Substitutions in a nanobody against ketosteroid isomerase

The target is ketosteroid isomerase from Actinomycetes: MIDNATRLIMGDNTDRVADLYAEPTYVLHPLQPDIPPLITHDDFRRHGAALLERMGRPDSHRAVDIVVHATIDPELVVTEFRYETTLNGVIMVTPCVWVTRVREGRVVEARDYNGEPRPSGPTPGTR

The starting nanobody, numbered sequentially along its chain: QVQLVESGGGSVQAGGSLRLSCAASGRTSSILVMAWFRQAPGKERENVAVILWDGGTTYYAESVKGRFTISRDNAKNTVYLQMNSLKPEDTAVYYCAAIAEVDSSGYSFRTEHYWGQGTQVTVSS

Structure prediction before any mutation:
């Protein structure tokens, strides 16, 4: 379970969708209402491609500060992390909380709460 | 709990048509998604078509676009797969699947997946 949650975070590479998600699955983005539920592996591939285009091909995009919380339901995992996205020397940080249900090593449902990206490194008064 | 029963399978010549039905019973008011999958002998099960219960949005596998149509009967909790221009490579067991919410209280979101027993489709050349 923890390994699958870690693979989910580290595997936001679209080539690994079948390793991470069941088909069908039910993945929601409650803070981005324009994103429809993701059900099939092709949904994830189309979503990932559209997102990469919107971001303008960042130099890097990775999850950091990952904390995994097991719950009383053995299938349900809550993962806190931050995306760090670097484009043209600018670092943006997006706080995230994903609530995922894992069955047989794959995600069968999720709510991905991706927050608002913000510039990294606010060190006010630093000169 | 949701129960799914497929029907309408059979044998047909290439170029022919079949219509599959999937009747849902039980806690059908909690259905979020219904879908058709198929599995040919020696192959992995693959998605054919999906319909979202809210709004009726549909999605299709590339191999069936333009030939197959998923639809629903709002009054009967039934989905259909109209299969036209059938090819021998469409030969498979076709499964109906549903995703349903098991707790609609809004307190804890949880879904379950349900599968029918499958119906055989055989397309001869």

All structures and binding effects described here are inferred by computation, not measured.

1. What happens when the binder takes phenylalanine in place of Leu32, histidine in place of Leu52 and valine in place of Ile99? The variant greatly underperforms the starting design in silico. Originally, Leu32 in CDR1 rests on target Tyr26, Leu52 in CDR2 on target Ile39, and Ile99 in CDR3 on target Pro24 and Tyr26. The variant cannot be placed reliably, perhaps because this hydrophobic fit is disturbed, but no single substitution can be blamed.

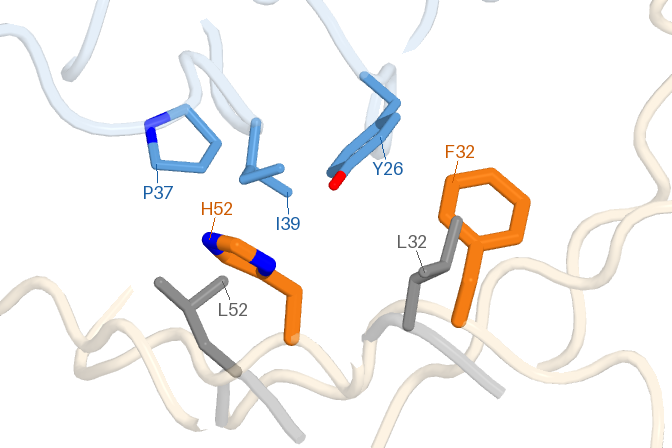
Histidine in place of Leu52 and phenylalanine in place of Leu32, with old side chains gray, new ones orange, and target Tyr26, Pro37 and Ile39 blue. Here and below, any dashes link polar atoms that lie close in one sampled model; a bond that most other predictions lack is treated as absent in the text.

2. How does asparagine in place of Val33, in CDR1, fare? It is strongly disfavored by the calculation. Valine lies against target Tyr26 and Ile39, while asparagine yields no dependable pose. A polar amide probably sheds water here without finding hydrogen-bond partners in return.

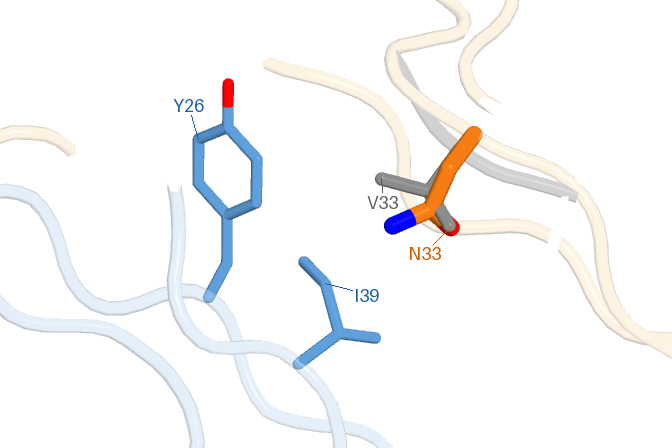
Asparagine in place of Val33, overlaid on the earlier pose, with target Tyr26 and Ile39.

3. What about phenylalanine in place of Leu32, tryptophan in place of Leu52 and aspartate in place of Phe109? This variant is expected to be a much weaker binder. The leucines originally meet target Tyr26 and Ile39, and Phe109 in CDR3 meets target Tyr26, Leu28, Glu109 and Arg111. No convincing complex emerges afterward. Added bulk or a negative charge near target Glu109 could each contribute.

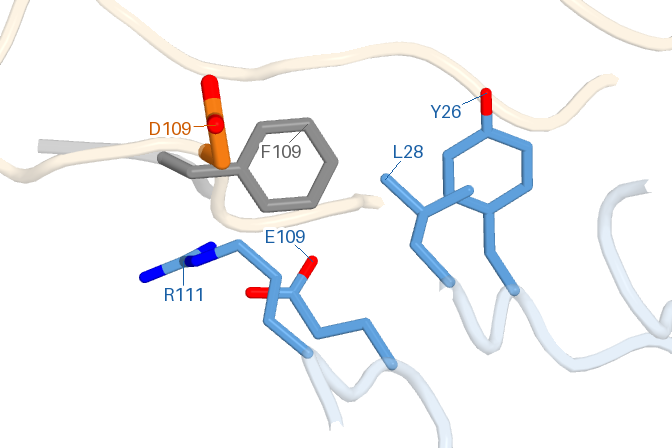
Aspartate in place of Phe109, overlaid on the earlier pose, with target Tyr26, Leu28, Glu109 and Arg111.

4. What does serine in place of Val50 do? It underperforms by a wide margin in silico. This CDR2 valine touches target Ile39, and with serine the binder's placement becomes uncertain. A small hydroxyl side chain is likely a poor partner for isoleucine's hydrocarbon.

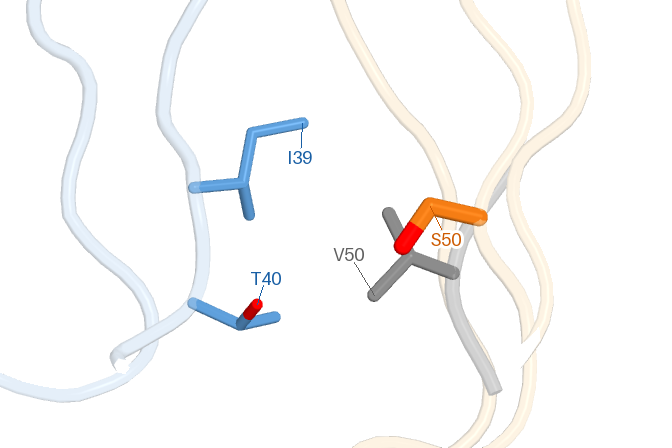
Serine in place of Val50, with target Ile39 and Thr40.

5. And asparagine in place of Ile99? The calculation heavily disfavors it. Isoleucine covers the rings of target Pro24 and Tyr26, whereas the variant has no reliable pose. The side chains are broadly similar in size, which suggests that nonpolar character matters here.

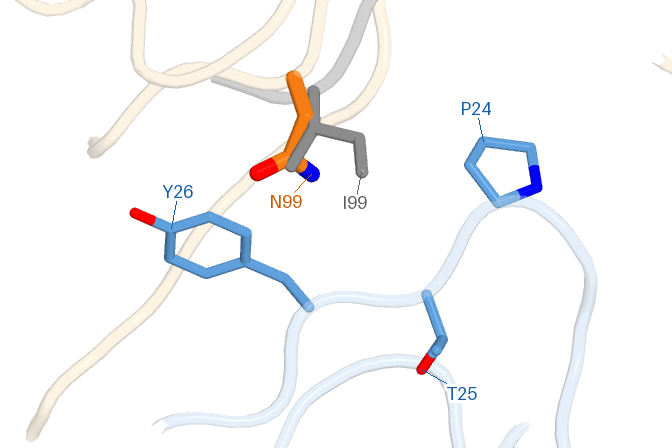
Asparagine in place of Ile99, with target Pro24, Thr25 and Tyr26.

6. What follows from methionine in place of Leu52, phenylalanine in place of Ile99 and arginine in place of Phe109? A weaker binder is expected. Met52 meets target Pro37 instead of Ile39, Phe99 adds target Ile39, and Arg109 trades the aromatic packing for a backbone hydrogen bond to target Arg101. The pose shifts: binder Glu44 gains a salt bridge to target Arg45, and binder Phe37 leaves target Glu23 while gaining Ile39 and Thr40. Binder Leu32 and Val33 lose target Tyr26 and Ile39, respectively, and the losses may outweigh the gains.

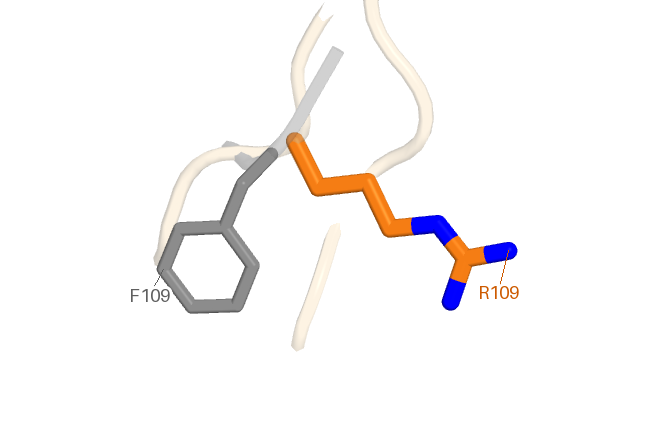
Arginine in place of Phe109, with the old binder overlaid on the new pose and no target residue near enough to draw.

7. How does lysine in place of Glu112, in CDR3, compare? It underperforms the running best in silico. Glutamate forms a salt bridge with target Arg103, but lysine finds no lasting partner, and binder Val50 also loses target Ile39. Reversing the charge beside an arginine is the likely cost.

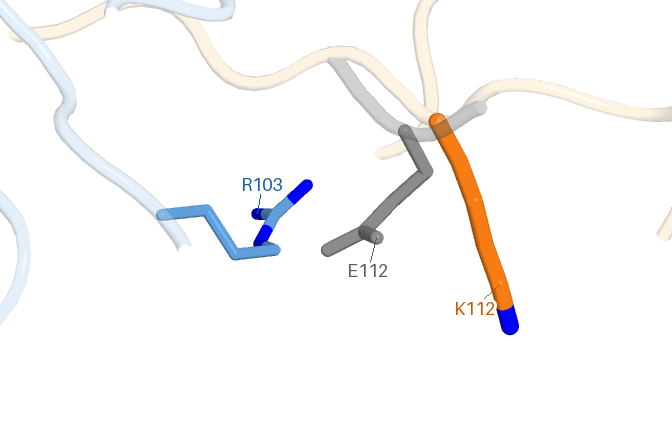
Lysine in place of Glu112, with target Arg103.

8. What comes of phenylalanine in place of Leu32, threonine in place of Ile99 and lysine in place of Thr111? The combination is sharply disfavored by the calculation. Beforehand, Thr111 in CDR3 hydrogen-bonds to target Glu109 through backbone and side chain, while Leu32 and Ile99 share target Tyr26. Afterward there is no trustworthy pose, and the individual effects cannot be separated.

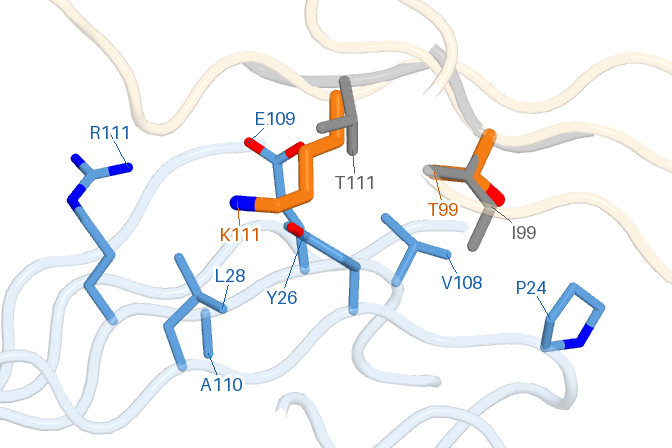
Lysine in place of Thr111 and threonine in place of Ile99, overlaid on the earlier pose, with target residues including Pro24, Tyr26 and Glu109.

9. What if the binder has isoleucine in place of Val50, proline in place of Tyr59 and tyrosine in place of Phe109? It is expected to bind more weakly. Ile50 keeps target Ile39 and adds Thr40. In CDR2, Tyr59 only grazes target Pro36, Asp43 and Arg46, whereas proline settles against Arg46. Tyr109 keeps target Arg111 but loses Tyr26, Leu28 and Glu109. That lost packing, or proline's backbone constraint, may be responsible.

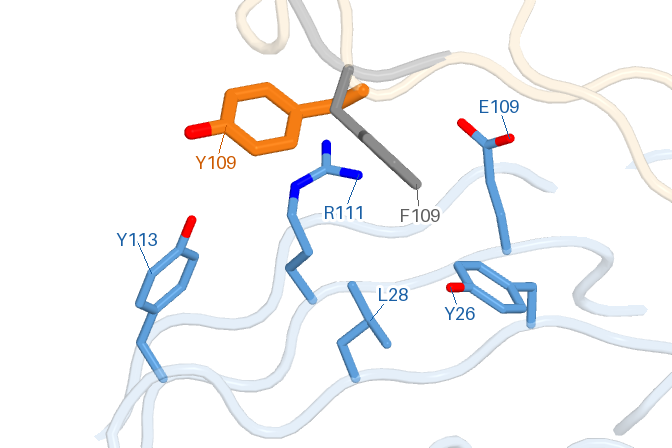
Tyrosine in place of Phe109, with target Tyr26, Leu28, Glu109, Arg111 and Tyr113.

10. What is the effect of phenylalanine in place of Leu52? The calculation disfavors it. The ring retains leucine's contact with target Ile39 and also reaches Pro37, so the contacts do not explain the decline.

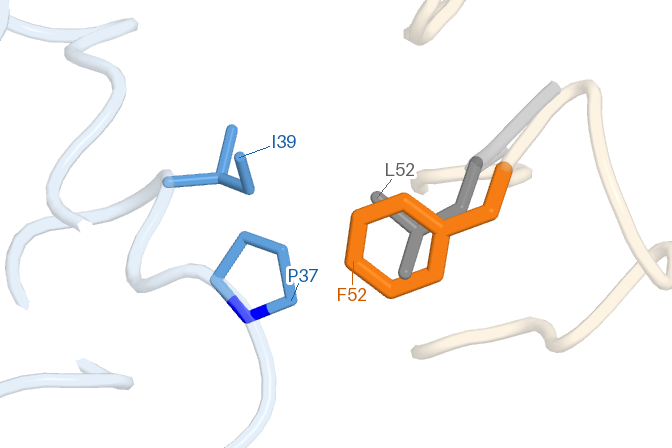
Phenylalanine in place of Leu52, with target Pro37 and Ile39.

11. How about leucine in place of Trp53, in CDR2? It performs about the same in silico, and the starting design remains the running best. Neither side chain steadily touches the target, which probably explains the tolerance. Binder Phe109 gains a backbone hydrogen bond to target Arg101 without evident benefit.

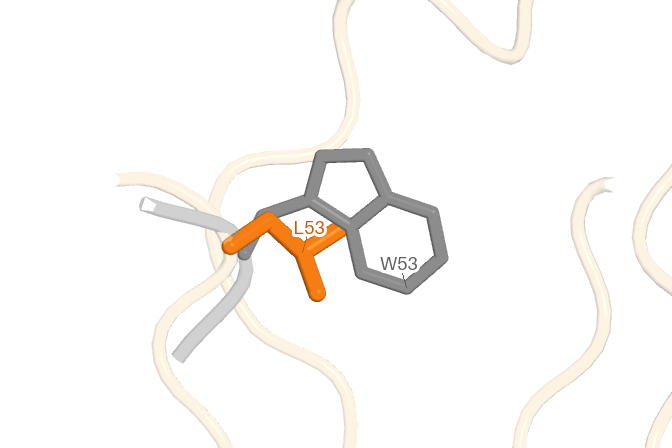
Leucine in place of Trp53, with no target residue near enough to draw.

12. What results from isoleucine in place of both Leu32 and Leu52, with tryptophan in place of Thr111? The variant underperforms severely in silico. No credible pose remains to show the earlier packing on target Tyr26 and Ile39 or the hydrogen bonds to target Glu109. Either the altered branching or the bulky indole might spoil the fit.

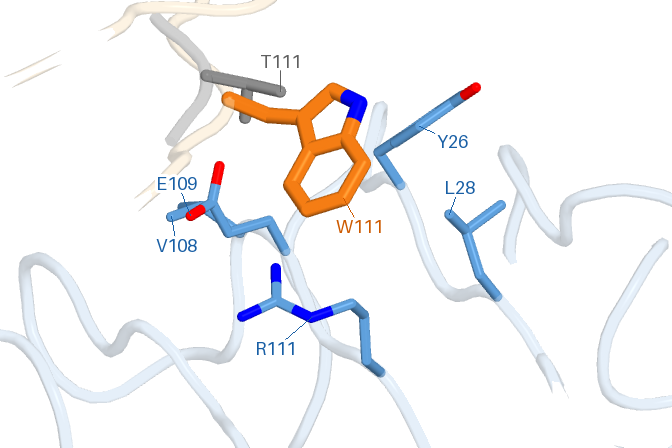
Tryptophan in place of Thr111, overlaid on the earlier pose, with target Tyr26, Leu28, Val108, Glu109 and Arg111.

13. What happens with histidine in place of Leu52, threonine in place of Tyr59 and glutamine in place of Phe109? This variant is expected to be a much stronger binder and becomes the running best, carrying all three forward. His52 keeps target Ile39 and adds Pro37, while Thr59 merely brushes target Asp43 and Arg46. Gln109 exchanges the ring's packing for a backbone hydrogen bond to target Arg111. A neutral polar residue may suit those charged surroundings, but no substitution can be credited alone.

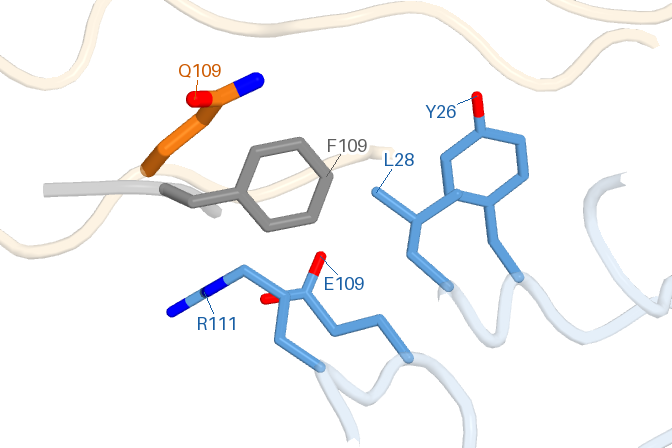
Glutamine in place of Phe109, with target Tyr26, Leu28, Glu109 and Arg111.

14. How does glutamine in place of Thr111 fare? It greatly underperforms the new running best in silico. Like threonine in that design, glutamine touches target Tyr26 and hydrogen-bonds to target Glu109. It adds packing against Glu109 and a backbone hydrogen bond to target Arg103, while binder Gln109 gains one to target Arg101. These gains leave the result unexplained, though a longer, more flexible side chain may be costly to accommodate.

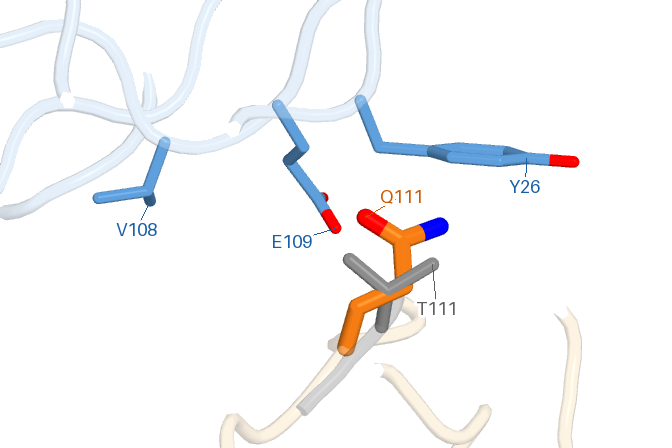
Glutamine in place of Thr111, with target Tyr26, Val108 and Glu109.

15. What does threonine in place of His113, in CDR3, do? It is favored by the calculation and joins the running best. Histidine leans on target Val108, whereas threonine meets target Pro24. Its compact, methyl-bearing side chain may fit better against this proline, which binder Phe37, Ile99 and Trp115 also touch.

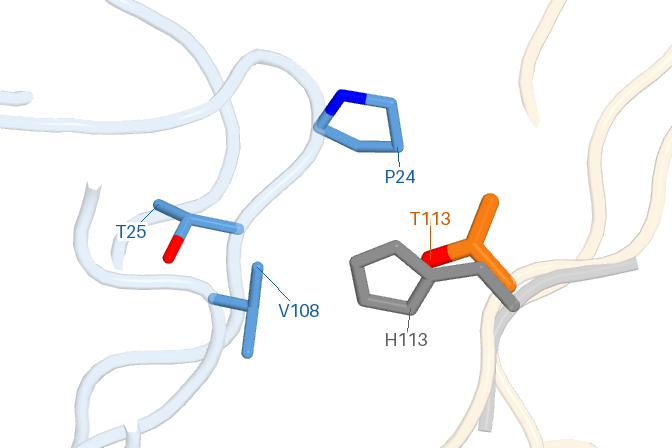
Threonine in place of His113, with target Pro24, Thr25 and Val108.

16. What about serine in place of both Arg110 and Thr111, with aspartate in place of Glu112? Weaker binding is expected. Binder Arg110 lies against target Arg101 despite their like charges, while Ser110 only skims target Arg101 and Glu109. Ser111 preserves the hydrogen bonds to target Glu109 but loses Tyr26, and Asp112 keeps the salt bridge to target Arg103. With the polar links intact, reduced packing is a plausible cause.

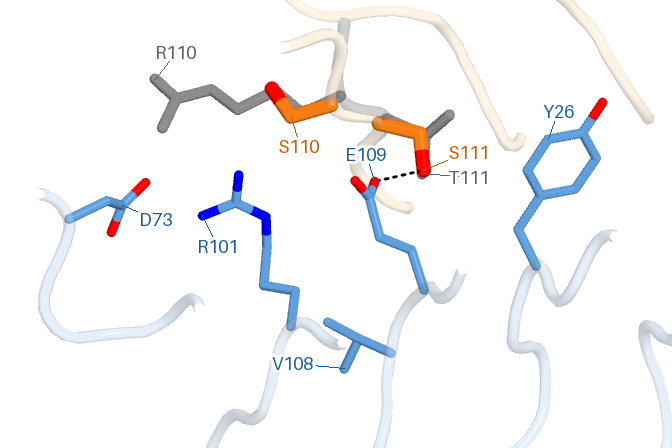
Serine in place of Thr111 and Arg110, with target Tyr26, Asp73, Arg101, Val108 and Glu109.

17. What does phenylalanine in place of Leu32 do by itself? The calculation strongly disfavors it. Both side chains touch target Tyr26, but with phenylalanine, binder Val33 loses that contact, suggesting that the ring disturbs its neighbor's fit. This substitution may also have burdened variants 1, 3 and 8.

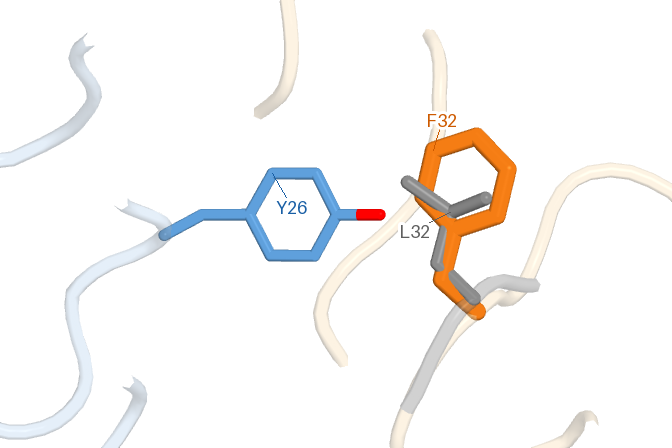
Phenylalanine in place of Leu32, with target Tyr26.

The overall best is variant 15, which carries His52, Thr59, Gln109 and Thr113 and far outperforms the start in silico, with a confidently predicted interface: QVQLVESGGGSVQAGGSLRLSCAASGRTSSILVMAWFRQAPGKERENVAVIHWDGGTTTYAESVKGRFTISRDNAKNTVYLQMNSLKPEDTAVYYCAAIAEVDSSGYSQRTETYWGQGTQVTVSS

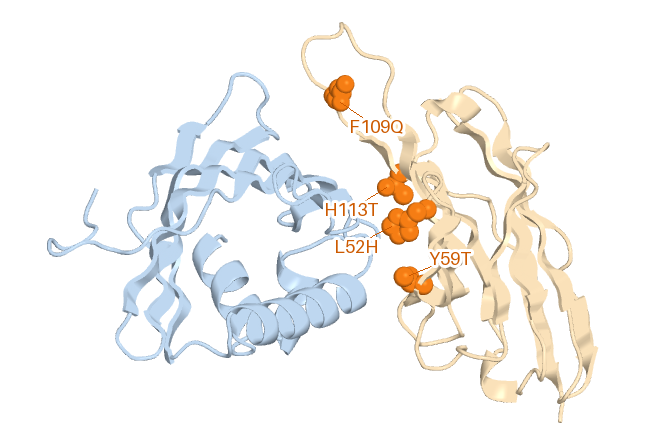
The whole final complex, with the target pale blue, the binder pale orange and side chains that differ from the start as orange spheres.

The predictions favor a binder that covers target Pro24, Tyr26 and Ile39 with aliphatic side chains: Leu32, Val33, Val50 and Ile99, supported by framework Phe37 and Trp115. In CDR3, they favor Thr111 hydrogen-bonding to target Glu109, an acidic residue at 112 facing target Arg103, and Thr113 against target Pro24. Binder His52, Thr59 and Gln109 are favored as a set.

They argue against small polar residues at binder positions 33, 50 and 99, phenylalanine at 32 or 52, longer side chains at 111, a positive charge at 112, and shortening the side chains at 110 through 112 together. Extra contacts alone do not ensure stronger predicted binding.